The target, a LuxR-family bacterial regulatory protein from Bacteroidales (possibly a single domain of it), has the sequence: MAYIRLSKMEHEAAETKNLLELLSDEVRNNVISNVKEAMLAMEIERNSLTEIFPELSPSEIEIYRLVIMGKSLNEVCSILRKSESNITCQRSNIRKKLGLQSSDNLKKVLQERFNKGKNGL

The starting design is a 91-residue minibinder: SKEEVEEQKKIIRGLNAISEALKKILNPLQDKAKELLEEGDDEGSKIVTILILTYFAKYTEVYKKQLEALSILKILKQEVKEEEGEEGEDN

Co-folded model of the target and the binder:
């Protein structure tokens, strides 16, 4: 029994080694970043930003989402197909509606507000 | 019914607890995998990456159940609202 069990473990270890060889440095980095991003997106989706922040317009909600997902100003402009001036104006409106200082790091404070608000069940 | 709404909320709270537990497992694993990659510990990094994928699969399954449960709660709340409107129309 112990010999048969050990031999089975050696076979499974060889199969694991073969699978592990598919995990190049690039693939492993992609797994880490993609899983992290997916978990954040799932968390945002199941915790409706519209319900947490009813004072924000639908457009402001979409900007909020992209900011807490870590998109840069240029990325937000590209994704939403809006000018930098338009997005900057809407970010200012978000700050005003939520009572945020102009000096606050927007991503950080929006993430903190989201974490605070997601307990709303 | 109001009883159905409260039972559905209990189900959702249970799913949320499982999701939070899985997140408490996954977050340190992702930090560890990145650390091992930076140190050049390829075998350790590969093992931790497999663990991440394993727990992430379960996290995704729980997420799908959370969405379904929230959708059911919305339906049940609407049914209660319609029943209360019917009973209170004379007010």
């Amino acid at each position: 029994m112990a010999y048969i069990r050990l031999s089975k473990m050696e076979h499974e270890a060889a199969e694991t080694k073969n699978l592990l060889e598919l995990l190049s440095d690039e693939v492993r980095n992609n797994v880490i970043s993609n899983v992290k991003e997916a978990m954040l997106a799932m968390e945002i989706e199941r915790n409706s930003l519209t319900e947490i922040f009813p004072e924000l317009s639908p457009s402001e909600i979409e900007i909020y989402r992209l900011v807490i997902m870590g998109k840069s100003l240029n990325e937000v402009c590209s994704i939403l197909r809006k000018s930098e001036s338009n997005i900057t104006c809407q970010r200012s409106n978000i700050r005003k509606k939520l009572g945020l200082q102009s000096s606050d790091n927007l991503k950080k404070v929006l993430q903190e507000r989201f974490n605070k608000g997601k307990n709303g069940l | 019914s109001k009883e159905e709404v409260e039972e559905q909320k209990k189900i959702i709270r249970g799913l949320n607890a499982i999701s939070e537990a899985l997140k408490k497992i996954l977050n340190p694993l992702q930090d560890k995998a990145k650390e091992l990659l930076e140190e050049g510990d390829d075998e350790g990094s590969k093992i931790v990456t497999i663990l991440i994928l394993t727990y992430f699969a379960k996290y995704t399954e729980v997420y799908k159940k959370q969405l379904e449960a929230l959708s059911i709660l919305k339906i049940l709340k609407q049914e209660v609202k319609e029943e209360e409107g019917e009973e209170g129309e004379d007010n």

The site is a mostly helical stretch of the target. Its middle is hydrophobic, made of V31, I32, V35, A38, M39 and M42. At one end, D25, R28 and N29 lie beside L20 and L23, and at the other sit the charged E43, E45 and R46. The binder lays two helices along this surface, with residues such as K23, L26, Q30 and L37 in helix 1, and a longer row from D42 to L70 in helix 2. All structures here are predicted, and every statement about binding is computed from their interfaces rather than measured.

Step 1 makes the substitution S45D in helix 2, and predicted binding is far weaker than for the starting design. The binder's S45 rests against target R28 and hydrogen-bonds to it. Aspartate might seem a natural partner for arginine, yet the variant cannot be placed reliably on the target. One possible reason is that it adds negative charge near binder D42 and target D25, which are already close together.

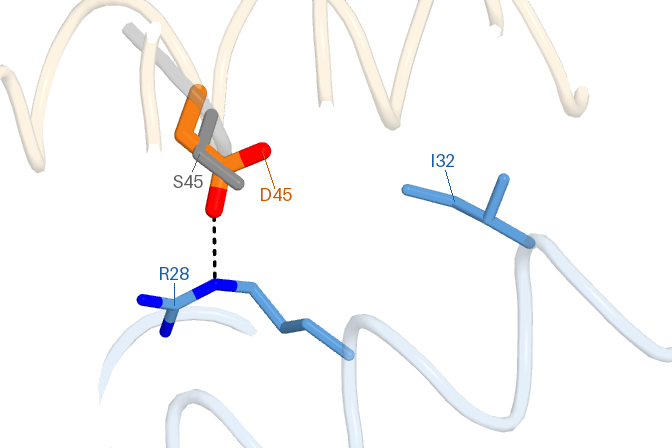
S45D beside target R28 and I32, with the old side chain in gray, the new one in orange and the target's residues in blue. These views use one predicted model apiece and draw its polar contacts as dashes; the description keeps to bonds found in a majority of the models.

Step 2 tries N16V/F56D, and the modelled interaction gets much weaker. In helix 1, N16 only grazes target L121, whereas F56 in helix 2 lies across target V35, A38, M39 and M42. No dependable complex emerges for the variant. Burying a carboxylate among nonpolar side chains is costly, so F56D is the likelier cause, though the pair is not separated.

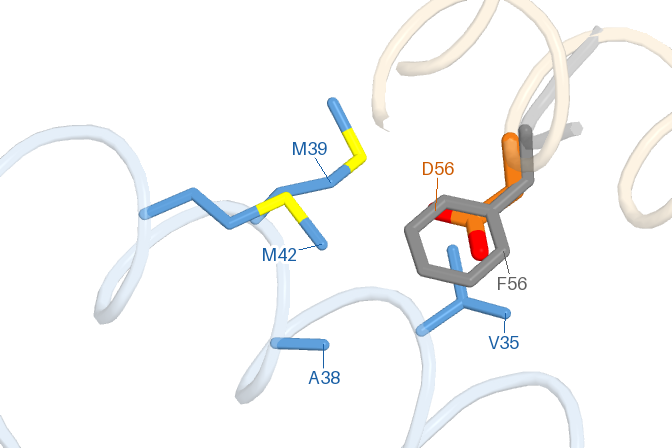
F56D among target V35, A38, M39 and M42, with the variant overlaid on the earlier design's pose.

Step 3, L37Y/T60Y, underperforms the starting design in silico. The binder's L37 touches target D25, R28 and N29; tyrosine gains a hydrogen bond to N29 but gives up R28. Position 60 meets target M42 either way, while elsewhere binder K23 loses its contact with target M39. The larger rings may shift the helices enough to outweigh the new bond.

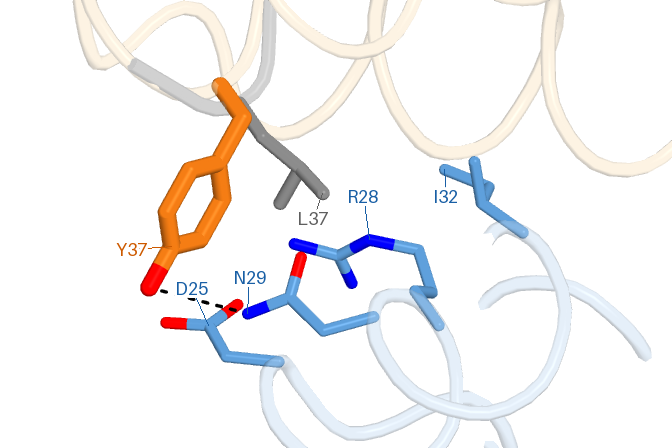
L37Y with target D25, R28, N29 and I32.

Step 4 introduces I50M in helix 2, which is expected to reduce affinity. Isoleucine sits against target L20 and L23, whereas methionine reaches A13, T16 and K17 instead. Binder K23, S45 and K46 also lose packing against target M39, R28 and L20, respectively. Both side chains are hydrophobic, so the difference probably lies in shape, with the compact, branched one better suited to the leucines.

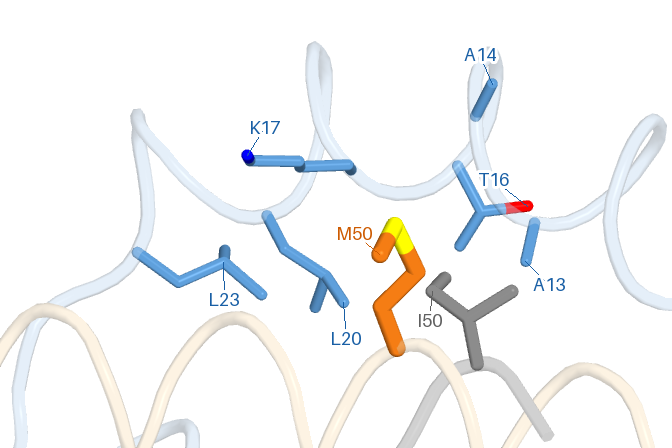
I50M with target A13, T16, K17, L20 and L23.

In step 5, K46I/F56V, predicted binding is far weaker. Binder K46 lies along target L20, L23 and R28, a reminder that lysine's long carbon chain can serve as a packing surface. Isoleucine removes a positive charge near R28 but has less reach, and valine is much smaller than the ring at 56. Either loss could matter, and the variant's placement is too uncertain to tell.

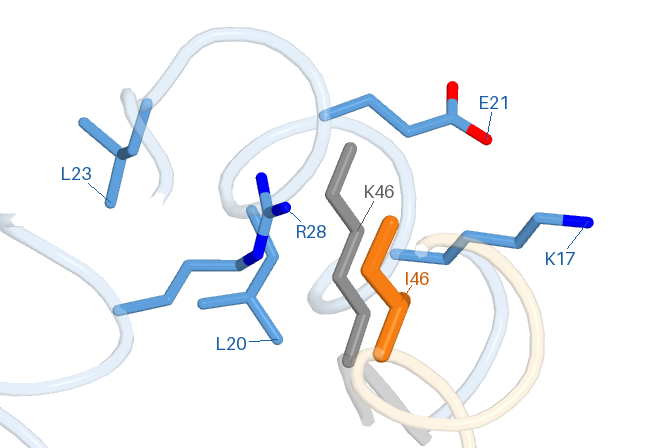
K46I with target K17, L20, E21, L23 and R28.

Step 6 combines S19D/S45Y/L67D and underperforms by a wide margin in silico. Before the change, binder S19 skims target R46, L67 leans on it, and S45 hydrogen-bonds to target R28. Afterwards there is no trustworthy bound arrangement. Tyrosine may be too large for the serine's space, and aspartate lacks leucine's nonpolar surface, but the effects cannot be disentangled.

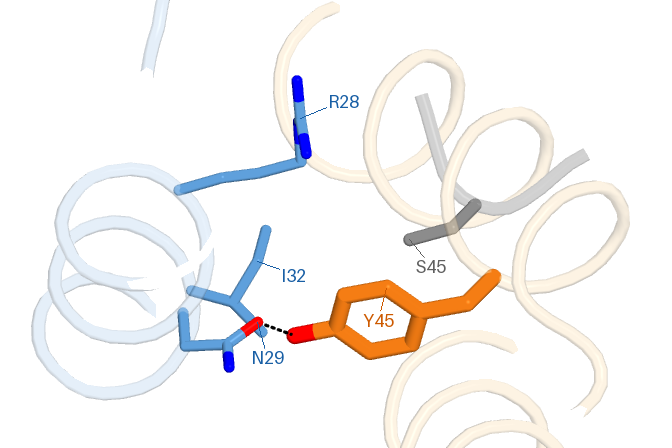
S45Y with target R28, N29 and I32.

Step 7 makes Q66S/L67M in helix 2, and the modelled interaction gets stronger. Serine keeps glutamine's contact with target R46, while methionine touches target E45 as well as R46. Its flexible chain may fit well along the carbon portions of these charged residues, although the serine could also contribute. Elsewhere, binder Q30 moves its hydrogen bond from the backbone of target K36 to that of I32. This becomes the best design so far, and both substitutions carry forward.

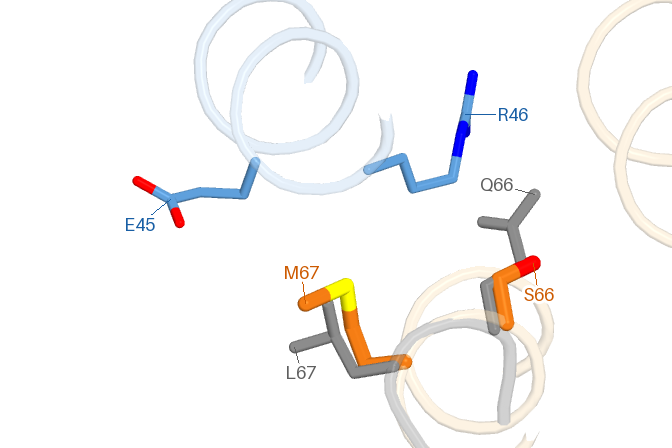
Q66S/L67M with target E45 and R46.

Step 8, E20G/F56W, is expected to reduce affinity sharply relative to that design. Binder E20 forms a salt bridge with target K118 while lying near the like-charged E43. Glycine makes no lasting contact and tends to destabilize helices. Tryptophan reaches the same target residues as phenylalanine but may fit them less well. A looser helix 1, a bulkier ring or both could be responsible.

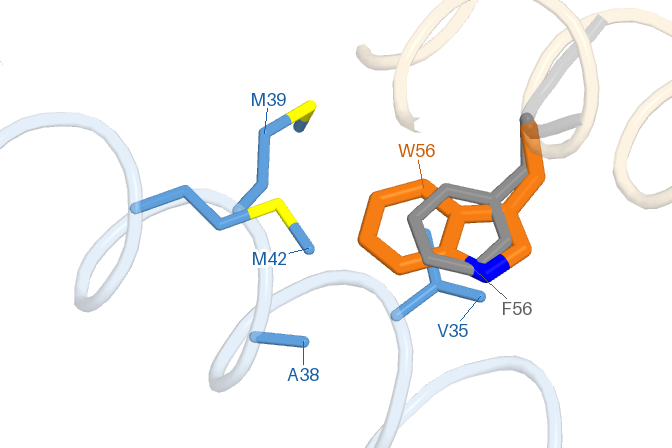
F56W with target V35, A38, M39 and M42.

With N16M/F56Y in step 9, predicted binding is weaker. Binder M16 now rests on target R46, and Y56 covers the same hydrophobic patch as F56. Binder S66 trades packing for a hydrogen bond to R46, T60 leaves target M42, and Q30 loses its bond to the target backbone. Tyrosine's hydroxyl may be unwelcome on a nonpolar surface, but the methionine's part is unknown.

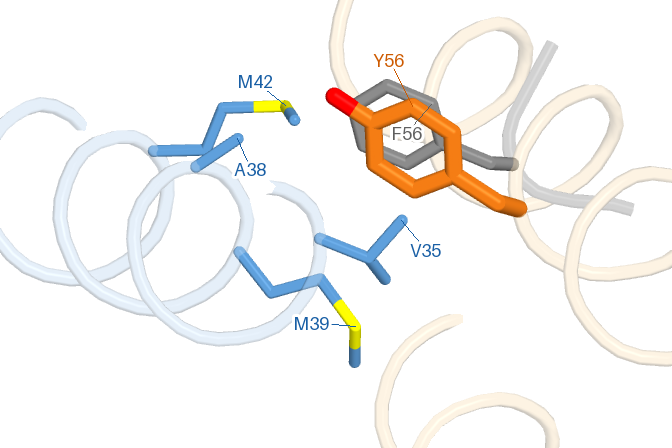
F56Y with target V35, A38, M39 and M42.

Step 10 makes L37A alone, and the modelled interaction gets weaker. Leucine spans target D25, R28 and N29, whereas alanine keeps no consistent contact, and binder Q30 again loses its hydrogen bond. Even this polar end of the site appears to reward a side chain long enough to lie against it.

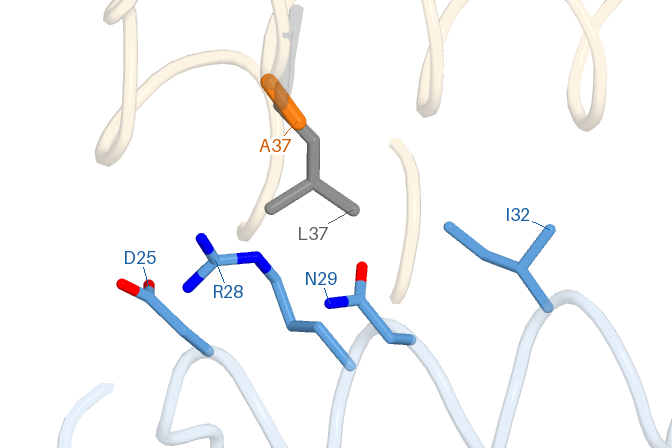
L37A with target D25, R28, N29 and I32.

Step 11, Q30L in helix 1, leaves predicted binding about the same. Glutamine bonds to the backbone of target I32 and touches V35 and K36. Leucine cannot make that bond but nestles against I32, V35 and K36, and binder R13 picks up target L121. Nonpolar contact seems to compensate for the lost bond. The substitution is not kept at this step.

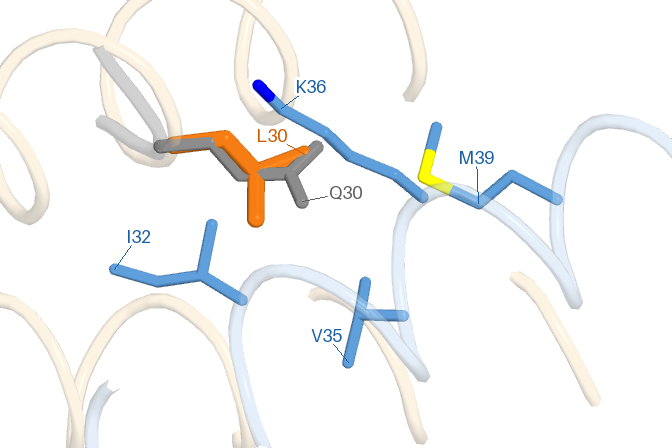
Q30L with target I32, V35, K36 and M39.

Step 12, L26A/K34Y/I52V, greatly underperforms the best design so far in silico. Binder A26 still touches target M39, and V52 adds target I32 to its V35 contact. Where K34 only brushes I32, Y34 lies against N29 and I32 and bonds to the backbone of target S33. However, binder L37 and S45 stop packing against target R28, and Q30 loses its hydrogen bond. Local gains may come at the price of the wider fit, though the contacts do not clearly explain so large a drop.

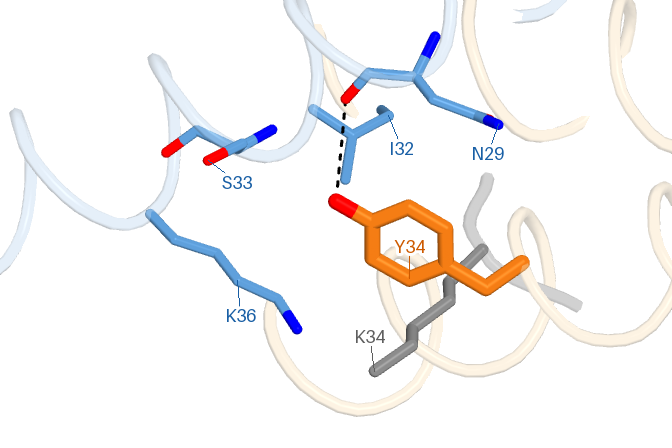
K34Y with target N29, I32, S33 and K36.

Step 13 brings in L37M/I52Y/L70M, and predicted binding is much weaker. The original residues cover the length of the site: L37 at target D25, R28 and N29, I52 at V35, and L70 at R46. The variant has no reliably predicted binding mode. Crowding by the tyrosine is plausible, but either methionine could share the blame.

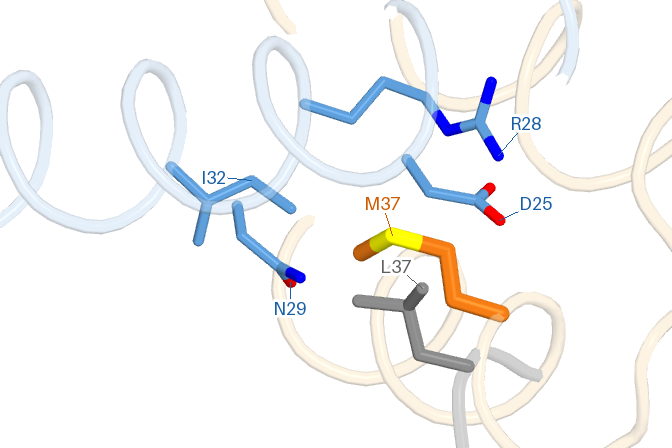
L37M with target D25, R28, N29 and I32.

Step 14 tests F56A, which is expected to reduce affinity greatly. Alanine retains target V35 but no longer reaches A38, M39 or M42. The losses spread, with binder K23 leaving target M39, K46 leaving target L23, and Q30 giving up its hydrogen bond. As a lone substitution, this is the clearest evidence that the phenyl ring anchors the middle of the interface.

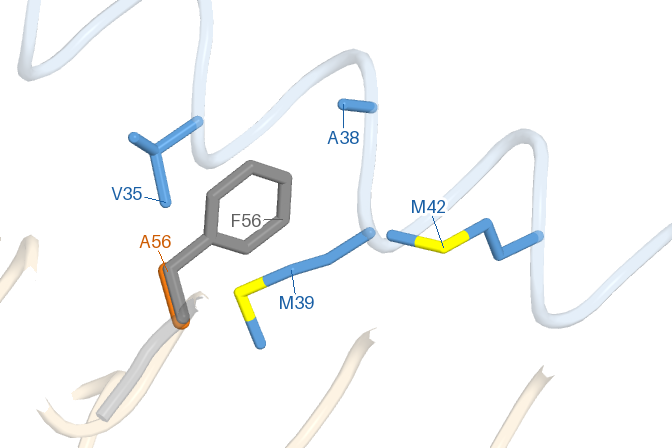
F56A with target V35, A38, M39 and M42.

In step 15, Q30A/D42N/M67R, the modelled interaction is essentially unchanged in strength. Binder A30 touches only target K36, N42 replaces the salt bridge to target R28 with a hydrogen bond, and R67 lets go of target E45 and R46. Binder L37 also disengages, while R13, N16 and N27 gain contacts with target L121, N119 and K36, respectively. These gains, along with relief of the repulsion between binder D42 and target D25, may balance the losses. The variant is set aside.

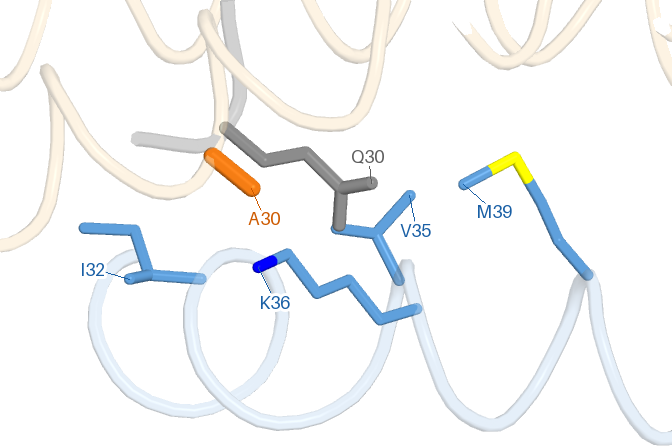
Q30A with target I32, V35, K36 and M39.

Step 16 makes Y63H in helix 2, which is expected to enhance affinity. Like tyrosine, histidine lies against target M42, E45 and R46, but it also hydrogen-bonds to E45 and R46. Its ring nitrogens can donate and accept, which probably suits an acid and a base side by side and outweighs the lost contact between binder T60 and target M42. H63 joins S66 and M67 in the best design so far.

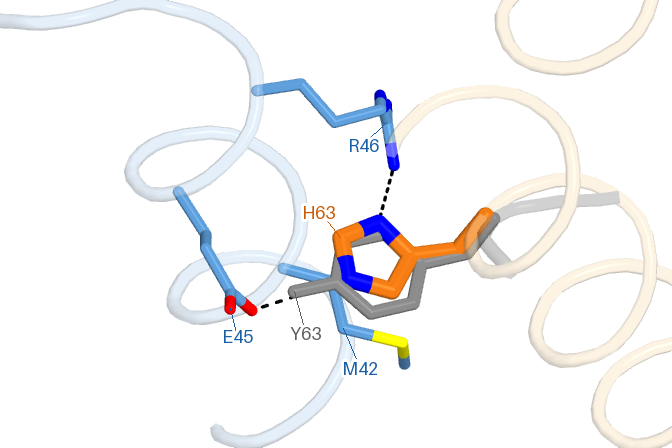
Y63H with target M42, E45 and R46.

Step 17, Q30L/E68A/L73R, outperforms that design in silico. Binder L30 again exchanges a backbone hydrogen bond for packing across target I32, V35 and K36. In helix 2, position 68 makes no lasting contact before or after, and R73 lacks even leucine's faint touch on target L121. Q30L alone is neutral in step 11, so the contacts do not settle the cause. The gain could reflect the presence of H63, or changes in charge or helix stability from the other substitutions. All three are kept.

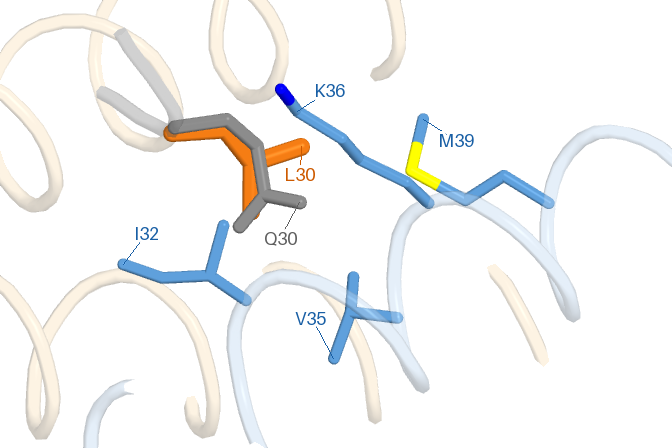
Q30L with target I32, V35, K36 and M39.

Step 18 tries L26A/D42E, and predicted binding is far weaker. Binder L26 rests on target M39, and D42 forms the salt bridge with target R28; the variant yields no convincing complex. Alanine removes hydrophobic bulk, while glutamate keeps the charge but moves it outward. L26A also figures in the large drop of step 12, which casts suspicion on it, although it is never tested alone.

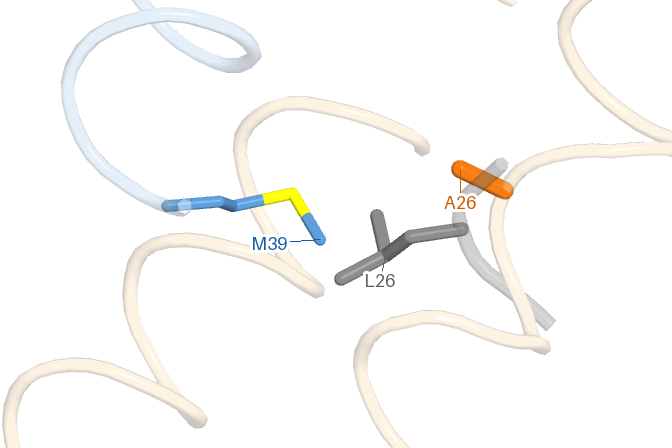
L26A beside target M39, with the variant overlaid on the earlier design's pose.

The best design overall comes from step 17 and carries Q30L/Y63H/Q66S/L67M/E68A/L73R. Its predicted binding is far stronger than the starting design's, and its interface is modelled with confidence. Its sequence is: SKEEVEEQKKIIRGLNAISEALKKILNPLLDKAKELLEEGDDEGSKIVTILILTYFAKYTEVHKKSMAALSIRKILKQEVKEEEGEEGEDN

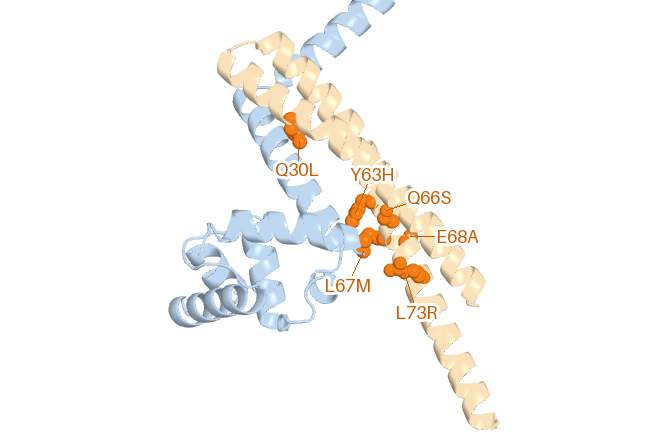
The whole final complex, with the target in pale blue, the binder in pale orange and the side chains that differ from the start as orange spheres.

Against this target, the predictions favor a closely fitted hydrophobic centre with specific polar contacts at each end. In the centre, they favor phenylalanine at binder position 56, covering target V35, A38, M39 and M42. Every variant that replaces it underperforms in silico, though only alanine is tested alone. Binder L26, L30, I52, L53 and Y59 fill out this surface, and binder E20 and K23 add salt bridges to target K118 and E43.

Around target R28, the favored binder residues are a small hydrogen-bonding serine at 45, leucine at 37 and a polar partner at 42, where aspartate is retained and asparagine is tolerated in one combination. Nearby, K46 and the branched I50 cover the target's leucines. At target E45 and R46, the predictions favor a histidine at 63 that both packs and hydrogen-bonds, together with the S66/M67 pair.

The clearest changes to avoid are cutting F56 or L37 back to alanine, putting aspartate at 45, and replacing I50 with methionine. With less certainty, because they come in combinations, the predictions also disfavor a charged or bulkier residue at 56, alanine at 26, glycine at 20, and tyrosine in place of the smaller side chains at 37, 45 or 52.